Interviewer: The target is a flagellar FlaF family protein from Alphaproteobacteria.

Target sequence: MTLNPYAAAETSAQPQNELEARALVRTASRLNNIKENWNEKSAELQEALDLNRKLWTIFITDVCDESNPLPVEIKQNIANLATFIFKQTFAIIAKPSPEALDTLININMNIARGLNEQSKRRIEEQQKKSEEQNPSQNNM

Starting minibinder: MSRSEREELKKEASQILALSEIRLMLWRIVELVPEVKETGDEEALEEIEELMRKIVRILKENDLWEEFGDVIEEFFEIMRERIEDSD

Computed backbone of the complex, before any changes:
């Protein structure tokens, strides 16, 4: 529809949190599709679990980078959640079933929601600063 | 963040990387089970046993055995049962 080069540039410059939230939702959706179509799609389980593992490995690598500005408590919570994800993945590999996927699906969706909520809070805090940027409160 | 907290995060990152490598070995074991069942492939059985020993060693070396030993032992039991059963 649009041939605007600025739209293409804006897409390629999306923030890391939005890309990660989208990957979490996409991976959870693929797992849910396998769950709902188990008889036909359980053969795709290994690849879907591999993608989820790769995503969480990227999360851990990024979180444990010393330059990552997140608070240490948040980094530790993400690391602990990742070990739980791996333990659940090992259990699923041992005994695959459609119901076993629920935990992974729910965790990915909850983390994606949390990333989106973090982005919304930053926007709301920027709006509050702008609305509260009254000469008596702030100089900007 | 203190030096101690930084060192703990680096240990947790190393543990996660070890778990990621163990996952590949678990899938390799799953892949080899039918070869043992269908053909009695002795080389495939030997590879499964080597992978099981390597998984245990890696978990112990990374201080993960206490947390993961139960799920890994259950995995090994299930794989051995599948080799012995003709499902």
């Amino acid at each position: 529809m649009t041939l605007n080069p600025y739209a293409a540039a804006e897409t390629s410059a999306q923030p890391q949190n939005e890309l990660e939230a989208r990957a979490l939702v996409r991976t959870a959706s693929r797992l849910n599709n396998i769950k709902e179509n188990w008889n036909e799609k359980s053969a795709e389980l290994q690849e879907a679990l591999d993608l989820n593992r790769k995503l969480w490995t990227i999360f851990i690598t990024d979180v444990c980078d010393e330059s990552n500005p997140l608070p240490v408590e948040i980094k530790q919570n993400i690391a602990n959640l990742a070990t739980f994800i791996f333990k659940q993945t090992f259990a699923i590999i041992a005994k695959p079933s459609p119901e076993a996927l629920d935990t992974l699906i729910n965790i990915n969706m909850n983390i994606a929601r949390g990333l989106n909520e973090q982005s919304k809070r930053r926007i709301e805090e920027q709006q509050k600063k702008s609305e509260e940027q009254n000469p008596s409160q702030n100089n900007m | 963040m203190s030096r101690s907290e930084r060192e703990e995060l680096k240990k947790e990152a190393s543990q996660i990387l070890a778990l990621s490598e163990i996952r590949l070995m678990l899938w390799r074991i799953v892949e080899l089970v039918p070869e043992v069942k269908e053909t009695g492939d002795e080389e495939a059985l030997e590879e499964i046993e080597e992978l099981m020993r390597k998984i245990v060693r890696i978990l112990k070396e990374n201080d993960l055995w206490e947390e993961f030993g139960d799920v890994i032992e259950e995995f090994f039991e299930i794989m051995r049962e599948r080799i012995e059963d003709s499902d």

Designer: Every structure and every verdict on binding here comes from computation, with nothing measured.

Interviewer: Is the binder's p.Leu26Trp variant likely to gain or lose affinity?

Designer: It is predicted to lose affinity. In the parent sequence, meaning the best design so far, Leu26 on helix 1 rests against the target's Phe90. With tryptophan there, the binder has no reliable placement on the target. The double ring may be too bulky for the space leucine fills.

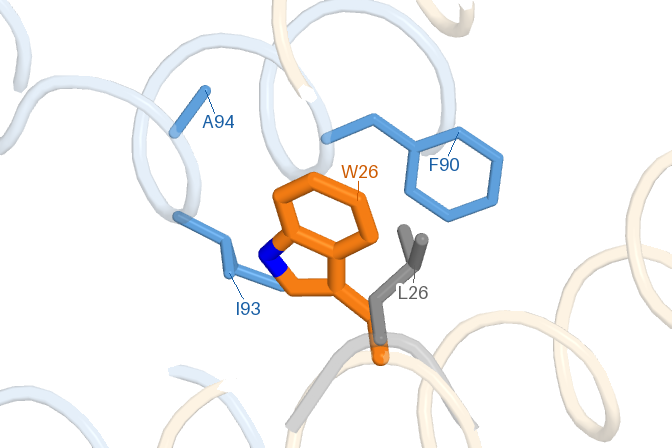
The p.Leu26Trp variant is laid onto the parent's pose, with the old side chain gray, the new one orange, and target Phe90, Ile93 and Ala94 blue. These views use one predicted model apiece and draw its polar contacts as dashes; the text counts only contacts that most of the models share.

Interviewer: Is the binder improved by p.Leu9Phe/p.Phe68Tyr?

Designer: It appears not; predicted binding worsens. Leu9 on helix 1 lies against target Lys75, while Phe68 on helix 3 meets target Thr83, Lys87 and Phe90. The variant's docking is uncertain. A larger side chain at 9 or a partly buried hydroxyl at 68 could be responsible, but their effects cannot be separated.

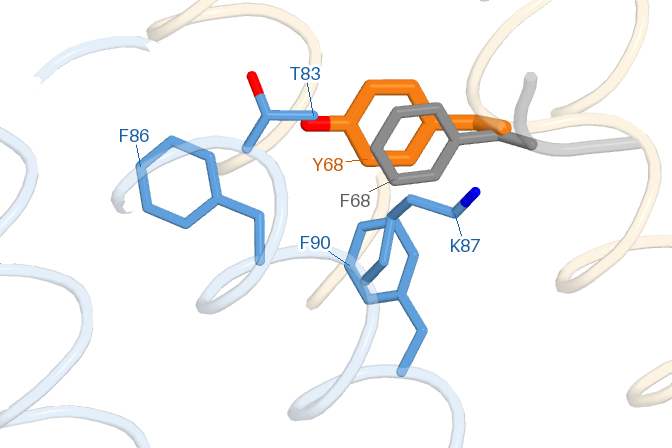
The p.Phe68Tyr swap is shown with target Thr83, Phe86, Lys87 and Phe90.

Interviewer: What consequence does p.Ile22Lys have for binding?

Designer: Binding is expected to weaken. Ile22 on helix 1 is another hydrophobic neighbour of target Phe90, and with lysine no convincing complex emerges. I infer that a charged group, which is costly to pull out of water, is a poor substitute for branched hydrocarbon beside that ring.

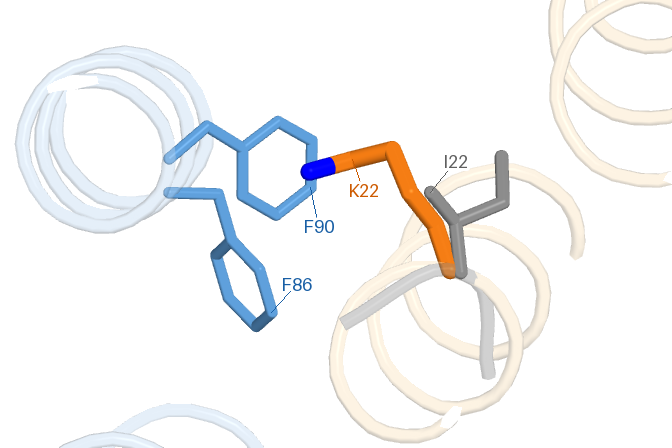
The p.Ile22Lys variant is overlaid on the parent's pose beside target Phe86 and Phe90.

Interviewer: I wonder how p.Phe75Glu affects recognition of the target.

Designer: Recognition suffers in the prediction. Phe75 on helix 3 covers target Ile93 and Ala94, whereas the glutamate variant cannot be placed with confidence. Those nonpolar side chains offer a carboxylate no partner, so the swap probably gives up hydrophobic contact for little in return.

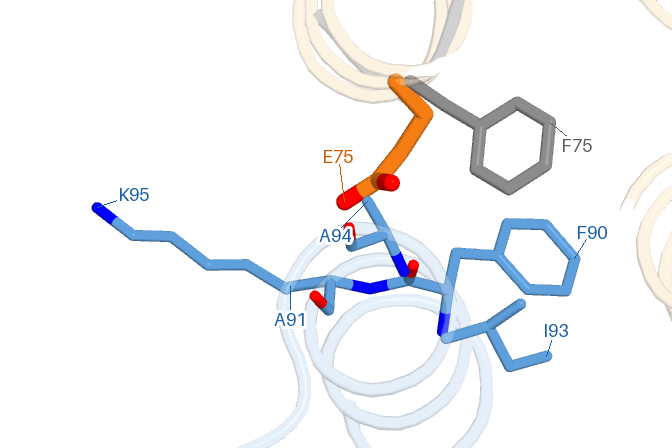
The p.Phe75Glu variant is overlaid on the parent's pose near target Phe90, Ile93 and Ala94.

Interviewer: Does p.Glu5Lys improve binding?

Designer: No, it is predicted to be roughly neutral. Glu5, early in helix 1, touches target Val72, while lysine finds no lasting contact. Since reversing the charge and losing that contact make little difference, the position seems to contribute little. The starting design remains the parent sequence.

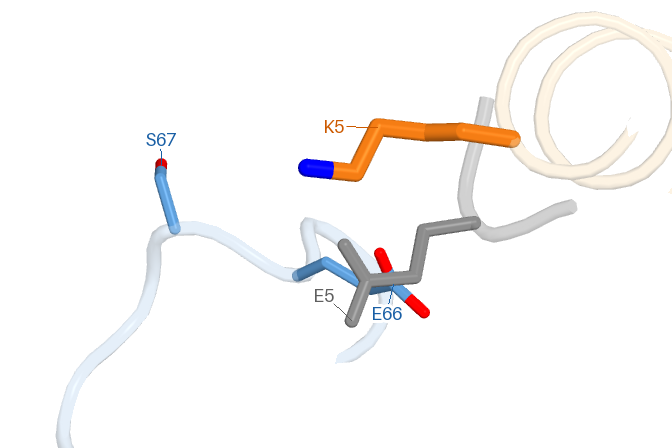
The p.Glu5Lys swap is shown near target Glu66 and Ser67, with the old binder laid onto the new pose.

Interviewer: How does p.Glu8Leu stack up against the parent sequence?

Designer: It comes out ahead on computed binding and is carried forward. Glu8 on helix 1 has no consistent partner, but leucine settles against target Gln76. Glutamine has methylene groups beneath its polar tip, and covering them plausibly extends the interface. Leucine also sits comfortably in a helix.

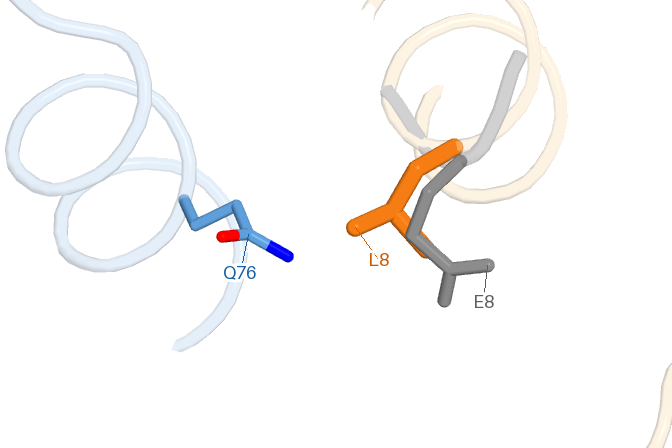
The p.Glu8Leu swap is shown beside target Gln76.

Interviewer: Would you expect p.Val30Pro to gain or lose affinity?

Designer: The prediction is a large loss. Val30 only grazes target Ile93, yet the proline variant has no dependable binding arrangement. Proline lacks the backbone amide hydrogen that a helix uses for hydrogen bonding, so distortion of helix 1 is a likelier cause than losing such a faint contact.

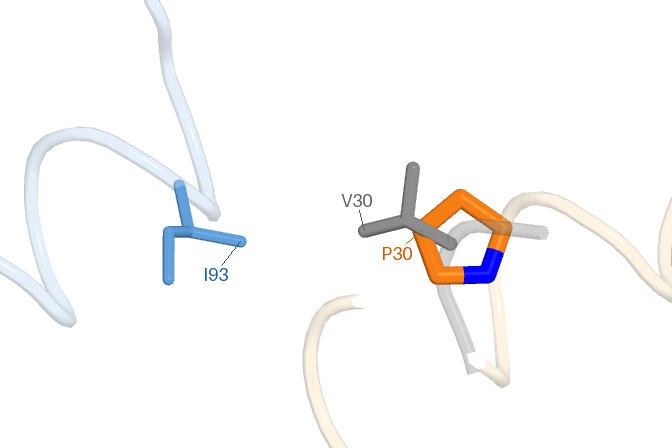
The p.Val30Pro swap is shown beside target Ile93.

Interviewer: Is the binder any better with p.Leu9Val?

Designer: Apparently not; modelled binding worsens. Leu9 reaches target Lys75, but the shorter valine keeps no steady hold on the target. The binder's Leu8 also loses target Gln76, and its Ser20 loses target Phe86. Leucine's extra reach may help seat this stretch of helix 1.

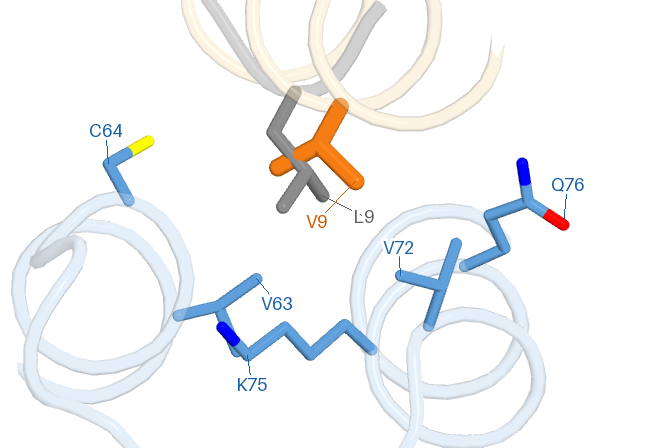
The p.Leu9Val swap is shown among target Cys64, Val72, Lys75 and Gln76.

Interviewer: What does p.Leu26Phe do to binding?

Designer: Predicted binding becomes weaker. Leucine touches target Phe90 and Ile93 in the current parent, and phenylalanine does too. Elsewhere, though, binder Leu8, Phe68 and Phe75 lose contact with target Gln76, Phe86 and Ile93, respectively. Together with the tryptophan result, this suggests that an aromatic ring at 26 disturbs the wider fit.

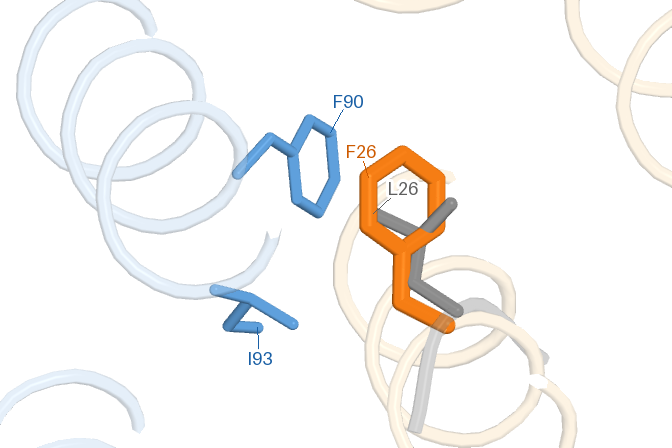
The p.Leu26Phe swap is shown with target Phe90 and Ile93.

Interviewer: Help me understand the effect of p.Ile22Tyr on recognition.

Designer: Recognition is predicted to suffer badly. Isoleucine's contact with target Phe90 gives way to a complex too uncertain to interpret. Tyrosine and lysine are both longer than isoleucine and both end in polar groups, so the position seems to prefer something compact and nonpolar.

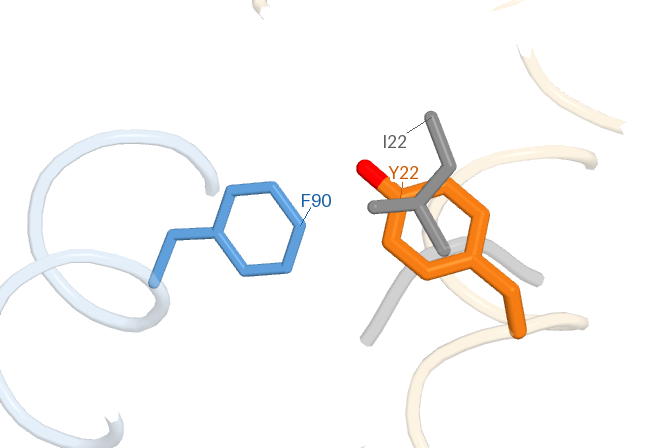
The p.Ile22Tyr swap is shown beside target Phe90.

Interviewer: Does p.Arg6Lys/p.Glu12Tyr improve binding?

Designer: Yes, by a large predicted margin, and both helix 1 swaps join Leu8 in the parent sequence. Glu12 touches only target Ala79; tyrosine keeps that contact, leans on target Gln76 and hydrogen bonds to target Asn80. Lys6 stays against target Glu66 without arginine's salt bridge, and binder Ser20 loses a hydrogen bond to target Arg53. The tyrosine's broader coverage is a plausible explanation, but neither swap appears alone, so the gain belongs to the pair.

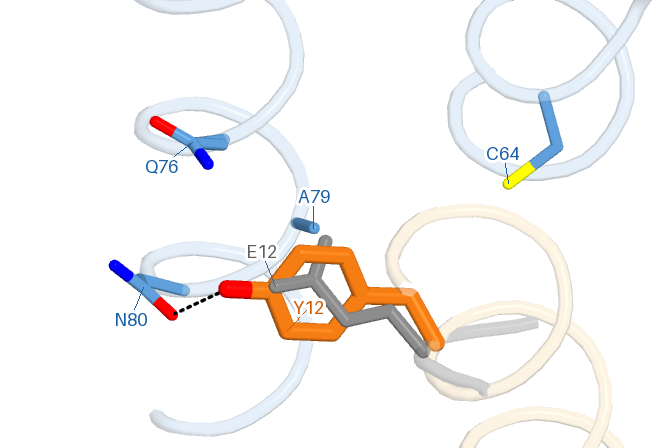
The p.Glu12Tyr swap is shown with target Cys64, Gln76, Ala79 and Asn80.

Interviewer: Where does p.Leu9Val/p.Ser20Leu stand against that parent?

Designer: Far behind it on predicted binding. Position 9 trades target Lys75 for Cys64. Ser20, midway along helix 1, only brushes target Arg53, Thr57 and Phe86, and leucine presses against them. Meanwhile binder Ile16, Arg23 and Leu26 lose their packing against target Ala82, Asp50 and Ile93, respectively. Leucine may wedge the surfaces apart, although valine at 9 is unfavorable alone in the earlier parent and may share the blame.

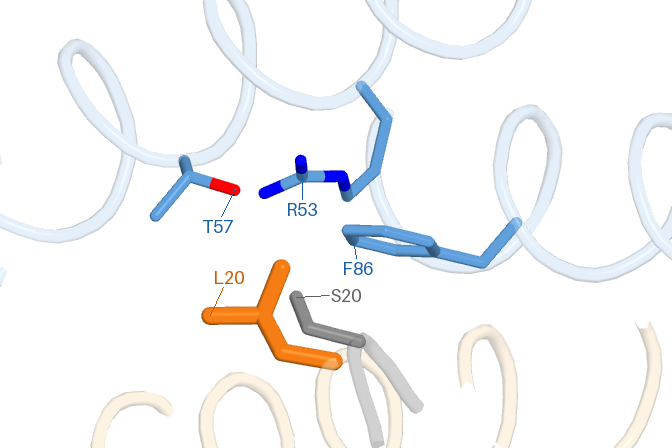
The p.Ser20Leu swap is shown with target Arg53, Thr57 and Phe86.

Interviewer: Is affinity likely to rise or fall with p.Ile16Leu?

Designer: It is expected to fall. At this helix 1 position, either residue nestles against target Ile60, Ala82 and Phe86, so the contacts do not explain the result. The two are isomers, and isoleucine's branching may simply match this hydrophobic patch more closely.

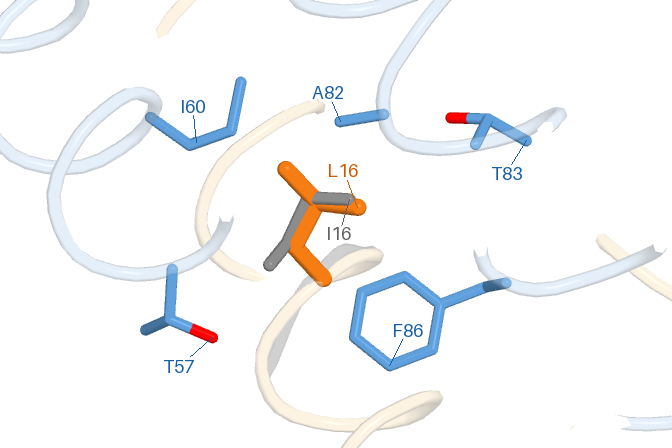
The p.Ile16Leu swap is shown among target Ile60, Ala82, Thr83 and Phe86.

Interviewer: Does p.Leu19Gly/p.Asp70Gly make a better binder?

Designer: It appears not; computed binding worsens sharply. Leu19 on helix 1 lies against target Phe86 and Phe90, and Asp70 on helix 3 forms a salt bridge with target Lys87. The variant has no trustworthy docked position. Glycine removes both side chains and tends to loosen helices, so packing, charge pairing or folding could each be involved.

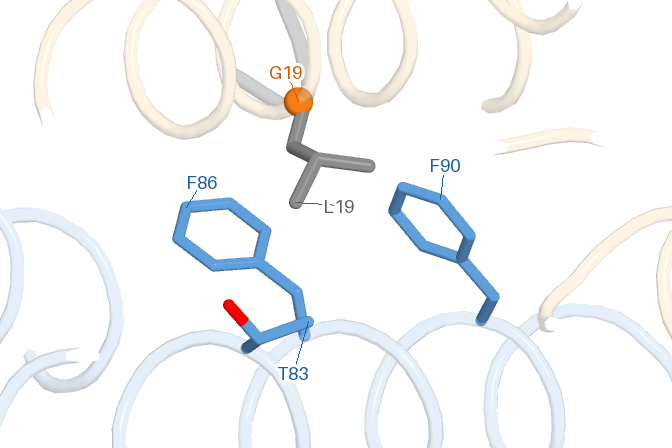
The p.Leu19Gly swap is shown near target Thr83, Phe86 and Phe90, with the variant laid onto the parent's pose.

Interviewer: What happens to binding with p.Met1Tyr?

Designer: It weakens in the prediction. Met1, in the binder's opening loop, touches target Val72. Tyrosine keeps that contact, lies against and hydrogen bonds to target Lys75, and hydrogen bonds to the backbone of target Asn68 and Leu70. These contacts do not account for the loss; a busier interface need not be a better one.

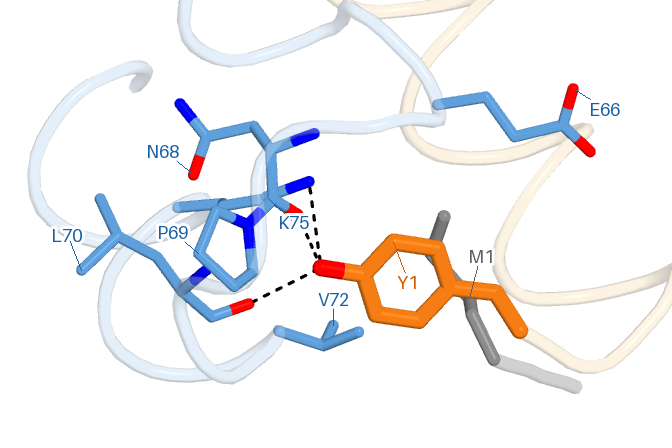
The p.Met1Tyr swap is shown with target Asn68, Leu70, Val72 and Lys75.

Interviewer: I wonder how well the binder recognises the target with p.Arg82Leu.

Designer: Much less well, according to the prediction. Arg82 on helix 3 donates a hydrogen bond to the backbone of target Ala94. Leucine's side chain cannot do that, and the variant's placement becomes unreliable. The arginine may fasten this edge of the interface.

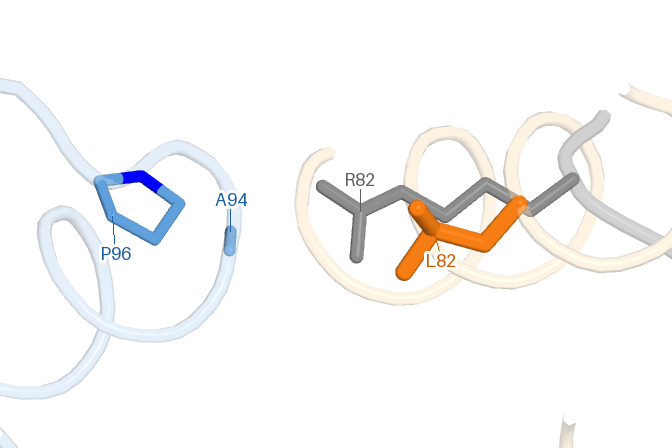
The p.Arg82Leu variant is overlaid on the parent's pose near target Ala94 and Pro96.

Interviewer: Does p.Arg23Gln improve binding?

Designer: Yes, predicted binding improves, and the swap is kept. Arg23 on helix 1 touches target Phe90 and forms a salt bridge with target Asp50, but also sits against the target's positively charged Arg53. Glutamine hydrogen bonds to the backbone of target Leu49 and fits against target Arg53, Thr89, Phe90 and Ile93. Binder Leu9 and Leu19 gain contacts with target Cys64 and Thr83, respectively, and binder Ser20 regains its hydrogen bond to target Arg53. Relief of charge repulsion and a closer fit probably outweigh the lost salt bridge.

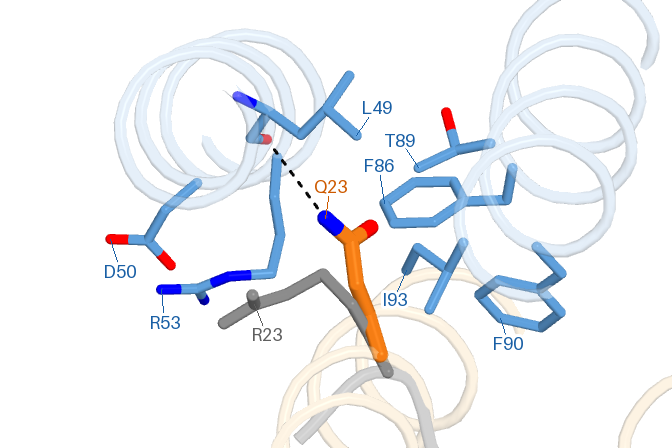
The p.Arg23Gln swap is shown among target Leu49, Asp50, Arg53, Thr89, Phe90 and Ile93.

Interviewer: Which design is best overall?

Designer: The one carrying p.Arg6Lys/p.Glu8Leu/p.Glu12Tyr/p.Arg23Gln. It is predicted to bind far better than the starting design, with a confidently modelled interface.

Final sequence: MSRSEKELLKKYASQILALSEIQLMLWRIVELVPEVKETGDEEALEEIEELMRKIVRILKENDLWEEFGDVIEEFFEIMRERIEDSD

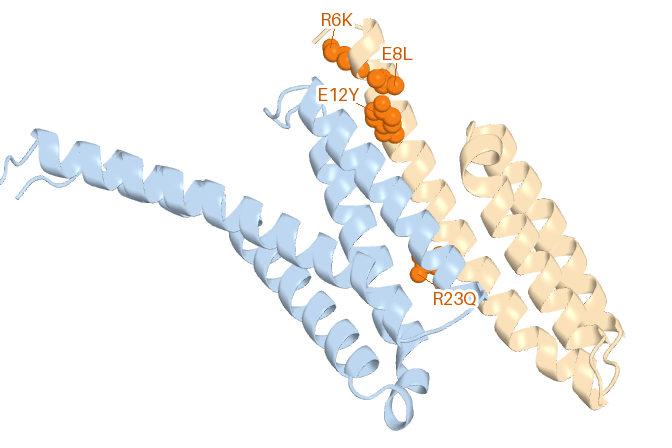
The whole final complex is shown with the target pale blue, the binder pale orange, and side chains that differ from the start as orange spheres.

Interviewer: What does this target want from a binder?

Designer: The predictions favor a closely fitted hydrophobic face over the target's Phe86, Phe90, Ile93 and Ala94. Binder helix 1 supplies aliphatic side chains at Ile16, Leu19, Ile22 and Leu26, and helix 3 supplies the rings of Phe68 and Phe75. Toward target Lys75, Gln76 and Ala79, they favor leucines at binder positions 8 and 9, with Tyr12 supported only in combination with Lys6.

Near target Arg53, they favor a neutral, polar glutamine at binder position 23 and probably a small residue such as serine at 20. At the edge, they favor keeping binder Arg82, which reaches the target's backbone. Binder Asp70 pairs with target Lys87, although the evidence for it, as for binder Leu19, Ser20 and Phe68, comes from paired swaps.

In the binder, the predictions argue against charge at 22 or 75, aromatic rings at 1, 22 or 26, a shorter side chain at 9, and proline or glycine in the contacting helices. Even leucine for isoleucine at 16 is disfavored, so shape appears to matter alongside hydrophobicity.